Interviewer: The target is a bacterial protein listed as cingulin, possibly one domain of it: MADKNEEKRYKLWREIVKIDDKEESLQTLKRQYEQQVIHFHSEIQSIHHRMATLLALSPSSRQVIEQIESDNRTIQRQVNSYVEEELDELGKQTKKARRSFDEAREELISERNRLPWE

The starting binder is a nanobody: QVQLVESGGGLVRPGGSLRLSCAASGSTSNIFAMGWYRQAPGKQRELVARITNSGRTNYADSVKGRFTISRDNAKNAVYLQMNSLKPEDTAVYYCNAGGLSITGDDYWGQGTQVTVSS

Predicted complex (target, then binder):
């Protein structure tokens, strides 16, 4: 004869599976976002390289060229900082979400294990 | 939209084996997990086994150690190897494919009968 709490155990097991699914989805989204940030950084560096090449061909005065090169280095530094901050924040948000999933999972497992076998 | 085609059901004696197959076609890029549910007469449909895109598997307690789910990503197909079959495994087995999108769409096959009888 079926255990009285069998359906409740099944439903709790399905909730635990949902937590595991969210964690797997989080890892996929984290990797996708990281790749987008890395790709953006690479595109900006490519633009700066092409600008440096064009400046080397410019007939403009040394003073004008040096000012543009200084501005480009400033922009590059700002982009590098943005990329570093975005990846760091992603790491912090991911850790926070994982702790929340771990807490929810532990509570569901505890609840399932406490159900009587009748 | 996703279409699921099941095969491999049939009649088998206790202790025997069957292999179920399910092929997905259509817009399969959003499928997060594929698997098998079963429904015996007079009972609710229940998850038997599933496998996610990362290869993580979930098995109902009643089939652990006897059933093995696998996935062929190139063919968008899942397989359920059912060994040591028992009369209690008699049910209609349904292939399921689900995503994690906000649409929440699940796709179901037509069902294939598995009968385990002397």

How does it sit?

Designer: Every structure and binding outcome here is a prediction from modeled complexes, not a measurement. Numbering is sequential along each chain, not by an antibody scheme. The nanobody lies along a helical surface. Its framework meets target Tyr10, Trp13, Arg14 and Arg112, CDR2 covers target Val17 and the acidic Asp20, Asp21 and Glu24, and CDR1 and CDR3 reach in alongside. This design is our first baseline.

Interviewer: What do Phe32Tyr in CDR1 and Asn53Lys in CDR2 do?

Designer: The mutant is predicted to bind far more weakly. Phe32 rests against target Asp21 and Glu24, and Asn53 grazes Glu24. The mutant has no reliable pose, so the cause is unclear.

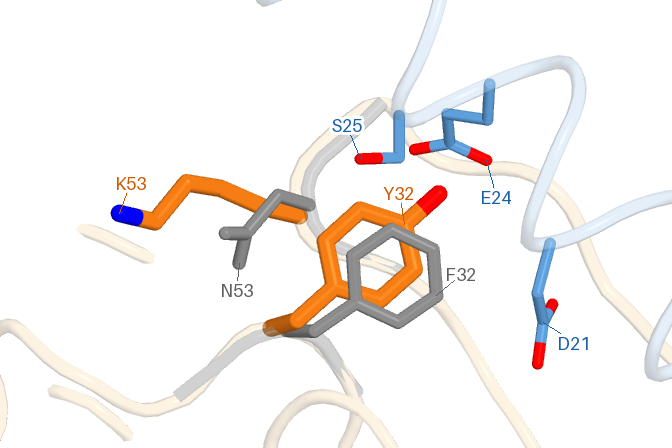
Phe32Tyr and Asn53Lys overlaid near target Asp21, Glu24 and Ser25, with old side chains gray, new ones orange and target residues blue. Dashes in these pictures mark polar contacts in a single prediction; the text goes by what most predictions agree on, which may be fewer bonds.

Interviewer: And Phe32Trp with Leu100Met in CDR3?

Designer: It comes out far behind in the prediction, again without a trustworthy pose. A larger ring may crowd target Asp21 and Glu24, but Leu100, which lies against target Ser25, changes too.

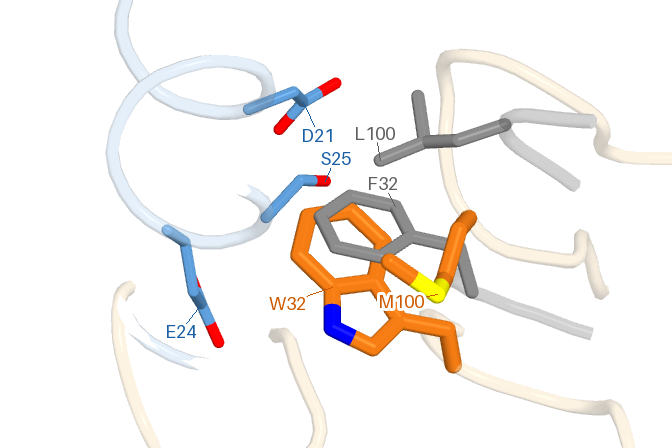
Phe32Trp and Leu100Met near target Asp21, Glu24 and Ser25.

Interviewer: What about Phe32Lys and Ser54Lys?

Designer: Predicted binding is much weaker, and the placement is uncertain. Lysines might seem suited to an acidic patch, but one replaces Ser54, whose backbone and hydroxyl hydrogen-bond to target Glu24. Added charge may not compensate for that close fit.

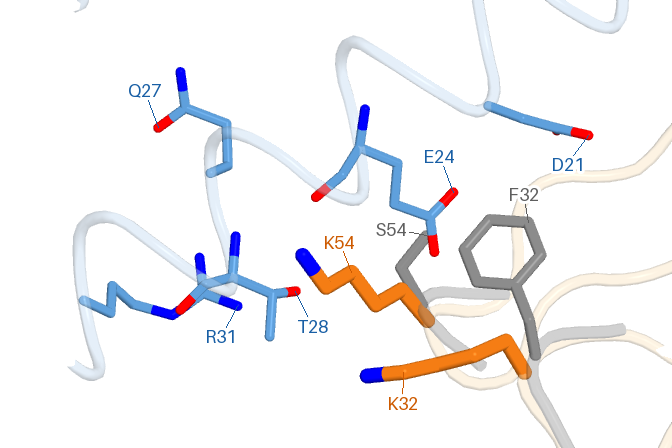
Phe32Lys and Ser54Lys overlaid near target Asp21, Glu24 and Thr28.

Interviewer: How do Arg56Ser and Asn58Gln fare in CDR2?

Designer: They fall far behind in the prediction, with no dependable pose. Serine cannot make Arg56's salt bridges to target Asp21 and Glu24, and glutamine lengthens a side chain already against target Val17. Either could matter.

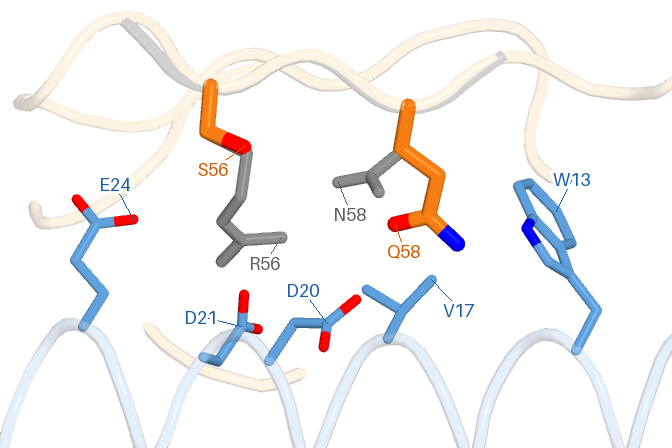
Arg56Ser and Asn58Gln overlaid near target Val17, Asp20, Asp21 and Glu24.

Interviewer: And Phe32Thr with Arg56Lys?

Designer: This mutant is predicted to bind more tightly and becomes the baseline. The smaller Thr32 keeps contact with target Glu24 but leaves Asp21, against which binder Arg50 now packs. Lys56 bridges to target Asp20 instead of Asp21 and Glu24, though it nears the like-charged Arg105. Binder Asn30 also gains a hydrogen bond to target Gln32. The interface seems to resettle, and neither substitution can take sole credit.

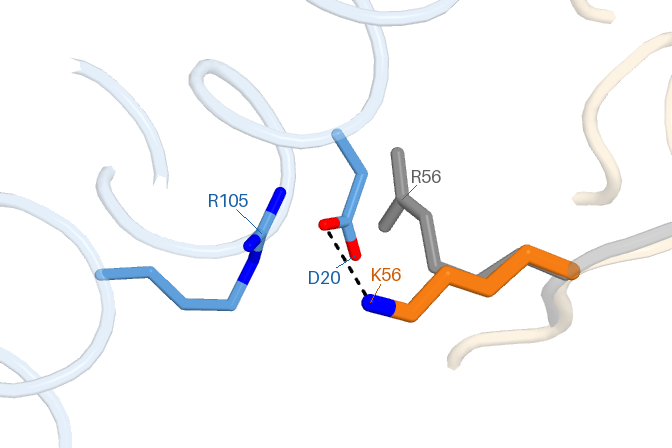
Arg56Lys near target Asp20 and Arg105, with the old binder overlaid on the new pose.

Interviewer: What follows from Thr32Val and Arg50Leu?

Designer: Much weaker predicted binding, with no convincing pose. Valine is about the size of the threonine beside target Glu24, so I suspect the leucine, which cannot form Arg50's salt bridge to target Asp21.

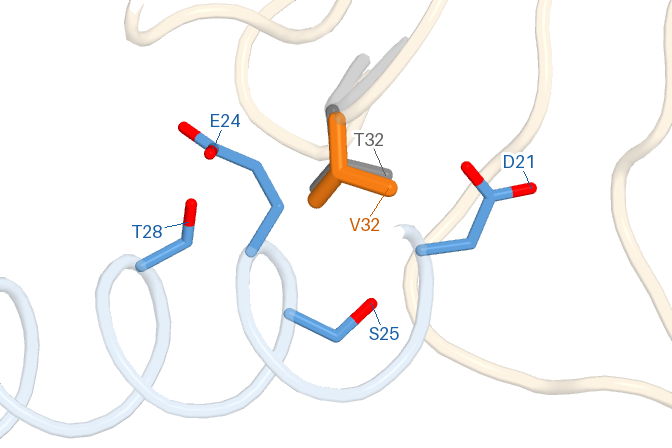
Thr32Val overlaid near target Asp21, Glu24, Ser25 and Thr28.

Interviewer: What about Asn53Tyr and Tyr59Asn, both in CDR2?

Designer: The prediction is essentially unchanged, so the baseline stays. Tyrosine leans on target Glu24 as asparagine does, and position 59 only brushes target Trp13 either way.

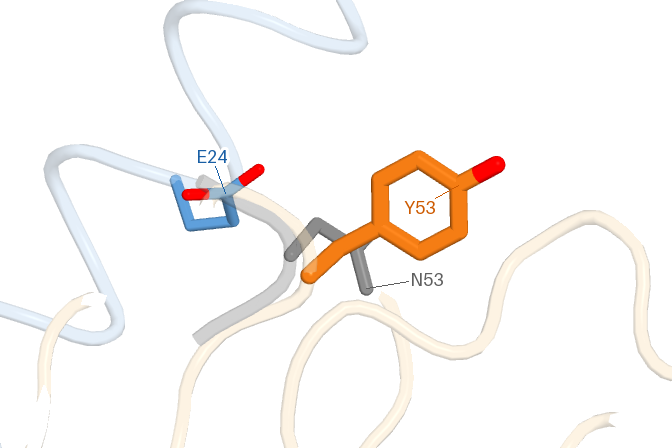
Asn53Tyr beside target Glu24.

Interviewer: And Arg50Asp with Leu100Val?

Designer: That pair is predicted to bind far more weakly, and its pose is unresolved. Aspartate would put a negative charge where Arg50 pairs with target Asp21, probably causing repulsion. Valine also shortens Leu100, which in this baseline spans target Ser25, Thr28 and Leu29.

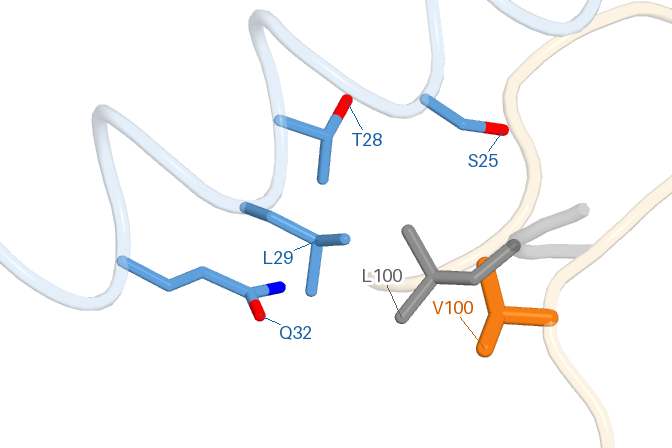
Leu100Val overlaid near target Ser25, Thr28, Leu29 and Gln32.

Interviewer: How does Asn30Asp in CDR1 do with Tyr59Asn?

Designer: It comes out level in the prediction and is not kept. Aspartate, shaped like asparagine, preserves the hydrogen bond to target Gln32, while position 59 stays peripheral.

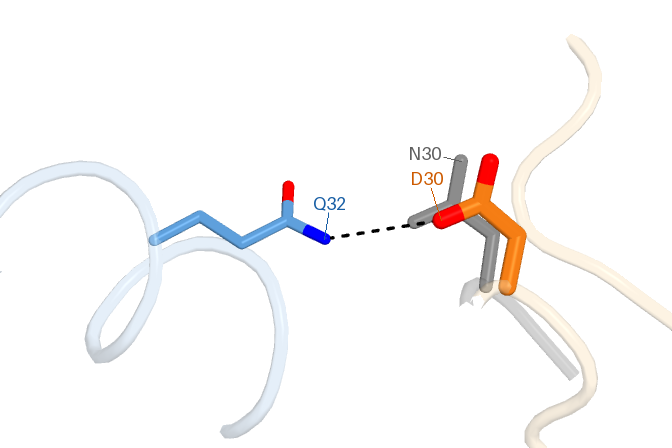
Asn30Asp beside target Gln32.

Interviewer: What about Asn53Ser with Lys56Arg?

Designer: Predicted binding is about the same, and the baseline holds. Ser53 swaps packing on target Glu24 for a hydrogen bond. Arginine bridges to target Asp20 just as lysine does, suggesting that the earlier gain owes more to Thr32.

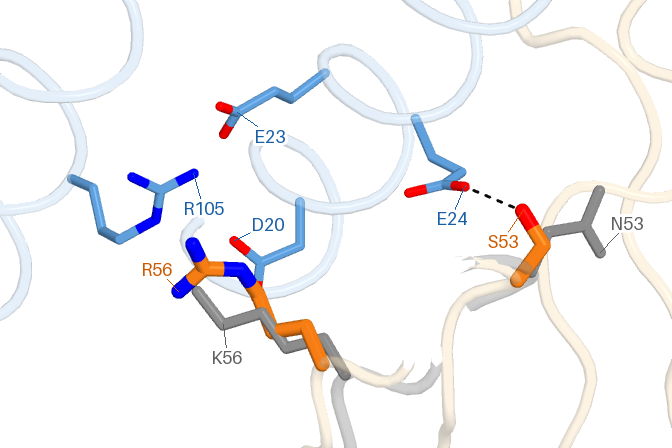
Lys56Arg and Asn53Ser near target Asp20, Glu24 and Arg105.

Interviewer: And Ser29Asn in CDR1 with Asn58Tyr?

Designer: The mutant comes out far behind in the prediction. Position 29 gives up only a glancing touch on target Thr28 and Gln32. Tyr58 keeps Asn58's packing on target Trp13 and Val17 and its hydrogen bond to Asp20, and also packs against Asp20. However, binder Arg50 loses its packing on target Val17 and Asp21, and binder Thr52 its hydrogen bond to target Glu24. The ring may displace its neighbors.

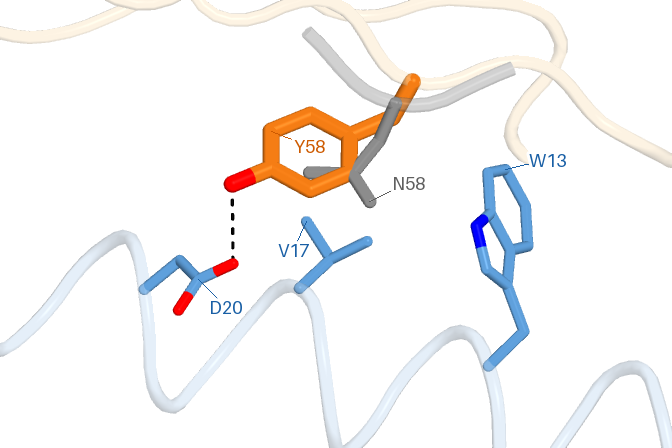
Asn58Tyr near target Trp13, Val17 and Asp20.

Interviewer: What do Thr32Ile and Tyr59His do?

Designer: They come out ahead in the prediction, and both enter the baseline. Where threonine touches only target Glu24, isoleucine also reaches Asp21 and Thr28. Acidic side chains have carbon stems that a nonpolar group can cover. His59 still only skims target Trp13, so isoleucine is the likelier contributor.

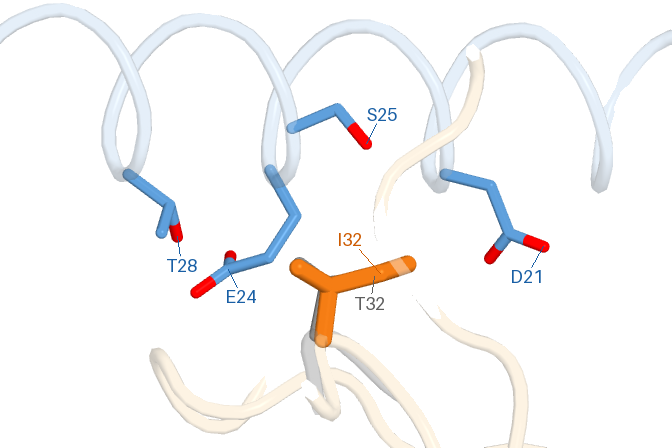
Thr32Ile near target Asp21, Glu24, Ser25 and Thr28.

Interviewer: How about Arg50Lys with Asn58Asp?

Designer: It is predicted to bind much more weakly. Lys50 keeps the salt bridge to target Asp21 but no longer packs against it. Asp58 loses asparagine's hydrogen bond to target Asp20 and sets a like charge beside it, which probably repels. Binder Ile32 also loses contact with target Thr28.

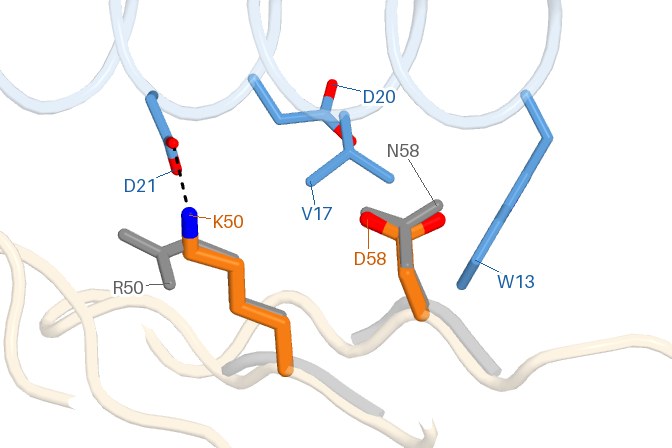
Asn58Asp and Arg50Lys near target Trp13, Val17, Asp20 and Asp21.

Interviewer: And Ile32Asn with Asn53Arg?

Designer: This one comes out behind in the prediction. Asn32 gains hydrogen bonds to target Ser25 and Thr28 but gives up isoleucine's packing on Asp21. Arg53 rests on target Glu24 without a salt bridge. The new hydrogen bonds may not repay the cost of shedding water, though the arginine could share the blame.

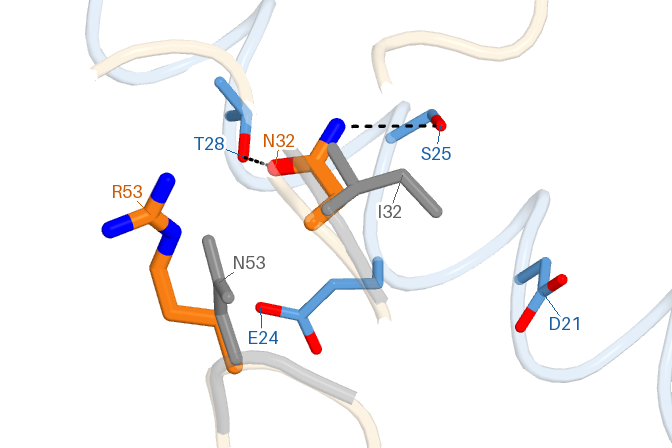
Ile32Asn and Asn53Arg near target Asp21, Glu24, Ser25 and Thr28.

Interviewer: What about Lys56Arg with Leu100Ile?

Designer: Predicted binding hardly moves, so neither is adopted. Arginine again keeps the bridge to target Asp20. Isoleucine, the same size as leucine, still covers target Thr28 and Leu29, and trades packing on Ser25 for a backbone hydrogen bond. Binder Lys64 also comes near the like-charged target Arg112.

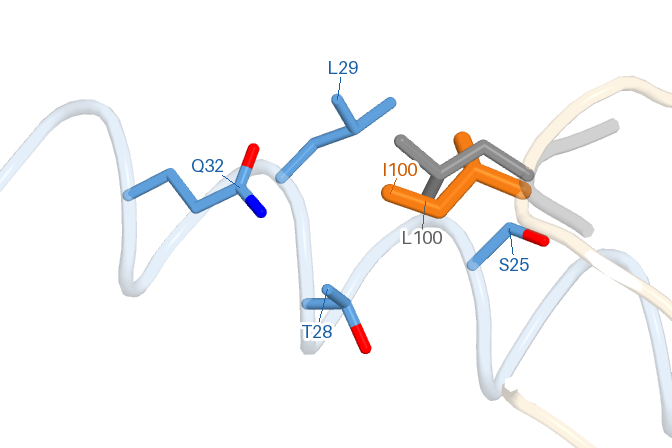
Leu100Ile near target Ser25, Thr28, Leu29 and Gln32.

Interviewer: And Ser101Val with Ile102Val in CDR3?

Designer: The prediction shows little difference, and the baseline stands. Val101 loses serine's side-chain hydrogen bond to target Ser25, keeps the backbone one, and packs on Asp21, Lys22 and Ser25. The shorter Val102 slips off target Leu29. Gains and losses may cancel.

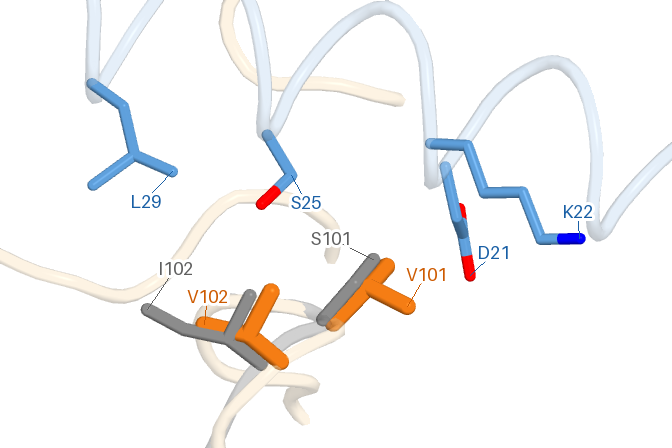
Ser101Val and Ile102Val near target Asp21, Lys22, Ser25 and Leu29.

Interviewer: Which design is best overall?

Designer: The one carrying Phe32Ile, Arg56Lys and Tyr59His. It is predicted to bind far more tightly than the start, with moderate confidence in its interface.

Its sequence is: QVQLVESGGGLVRPGGSLRLSCAASGSTSNIIAMGWYRQAPGKQRELVARITNSGKTNHADSVKGRFTISRDNAKNAVYLQMNSLKPEDTAVYYCNAGGLSITGDDYWGQGTQVTVSS

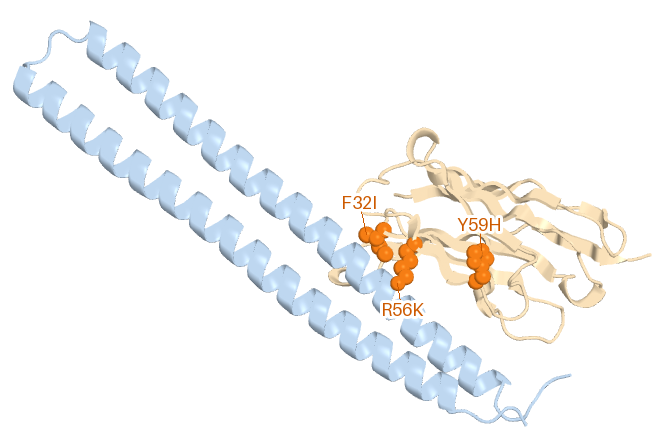
The final complex, target pale blue and binder pale orange, with side chains that differ from the start as orange spheres.

Interviewer: So what does this target want from a binder?

Designer: The predictions favor a close fit around its acidic patch. On the binder, that means Arg50 against target Asp21, lysine or arginine at 56 for target Asp20, and a compact, neutral Asn58 bonding to that same aspartate. Small hydroxyl-bearing residues at 52 and 54 hold target Glu24, while the branched, nonpolar Ile32 covers target Asp21, Glu24 and Thr28. Leucine or isoleucine at 100 suits target Thr28 and Leu29. Framework Tyr37, Glu46, Leu47, Ala60 and Asp61 hold the end around target Trp13 and Arg112, though they are never varied. Binder positions 53 and 59 look fairly tolerant.

The predictions argue against acids at 50 or 58, larger residues at 58, big rings at 32, and adding positive charge simply because the patch is acidic. Since the substitutions come in pairs, each of these preferences remains an inference.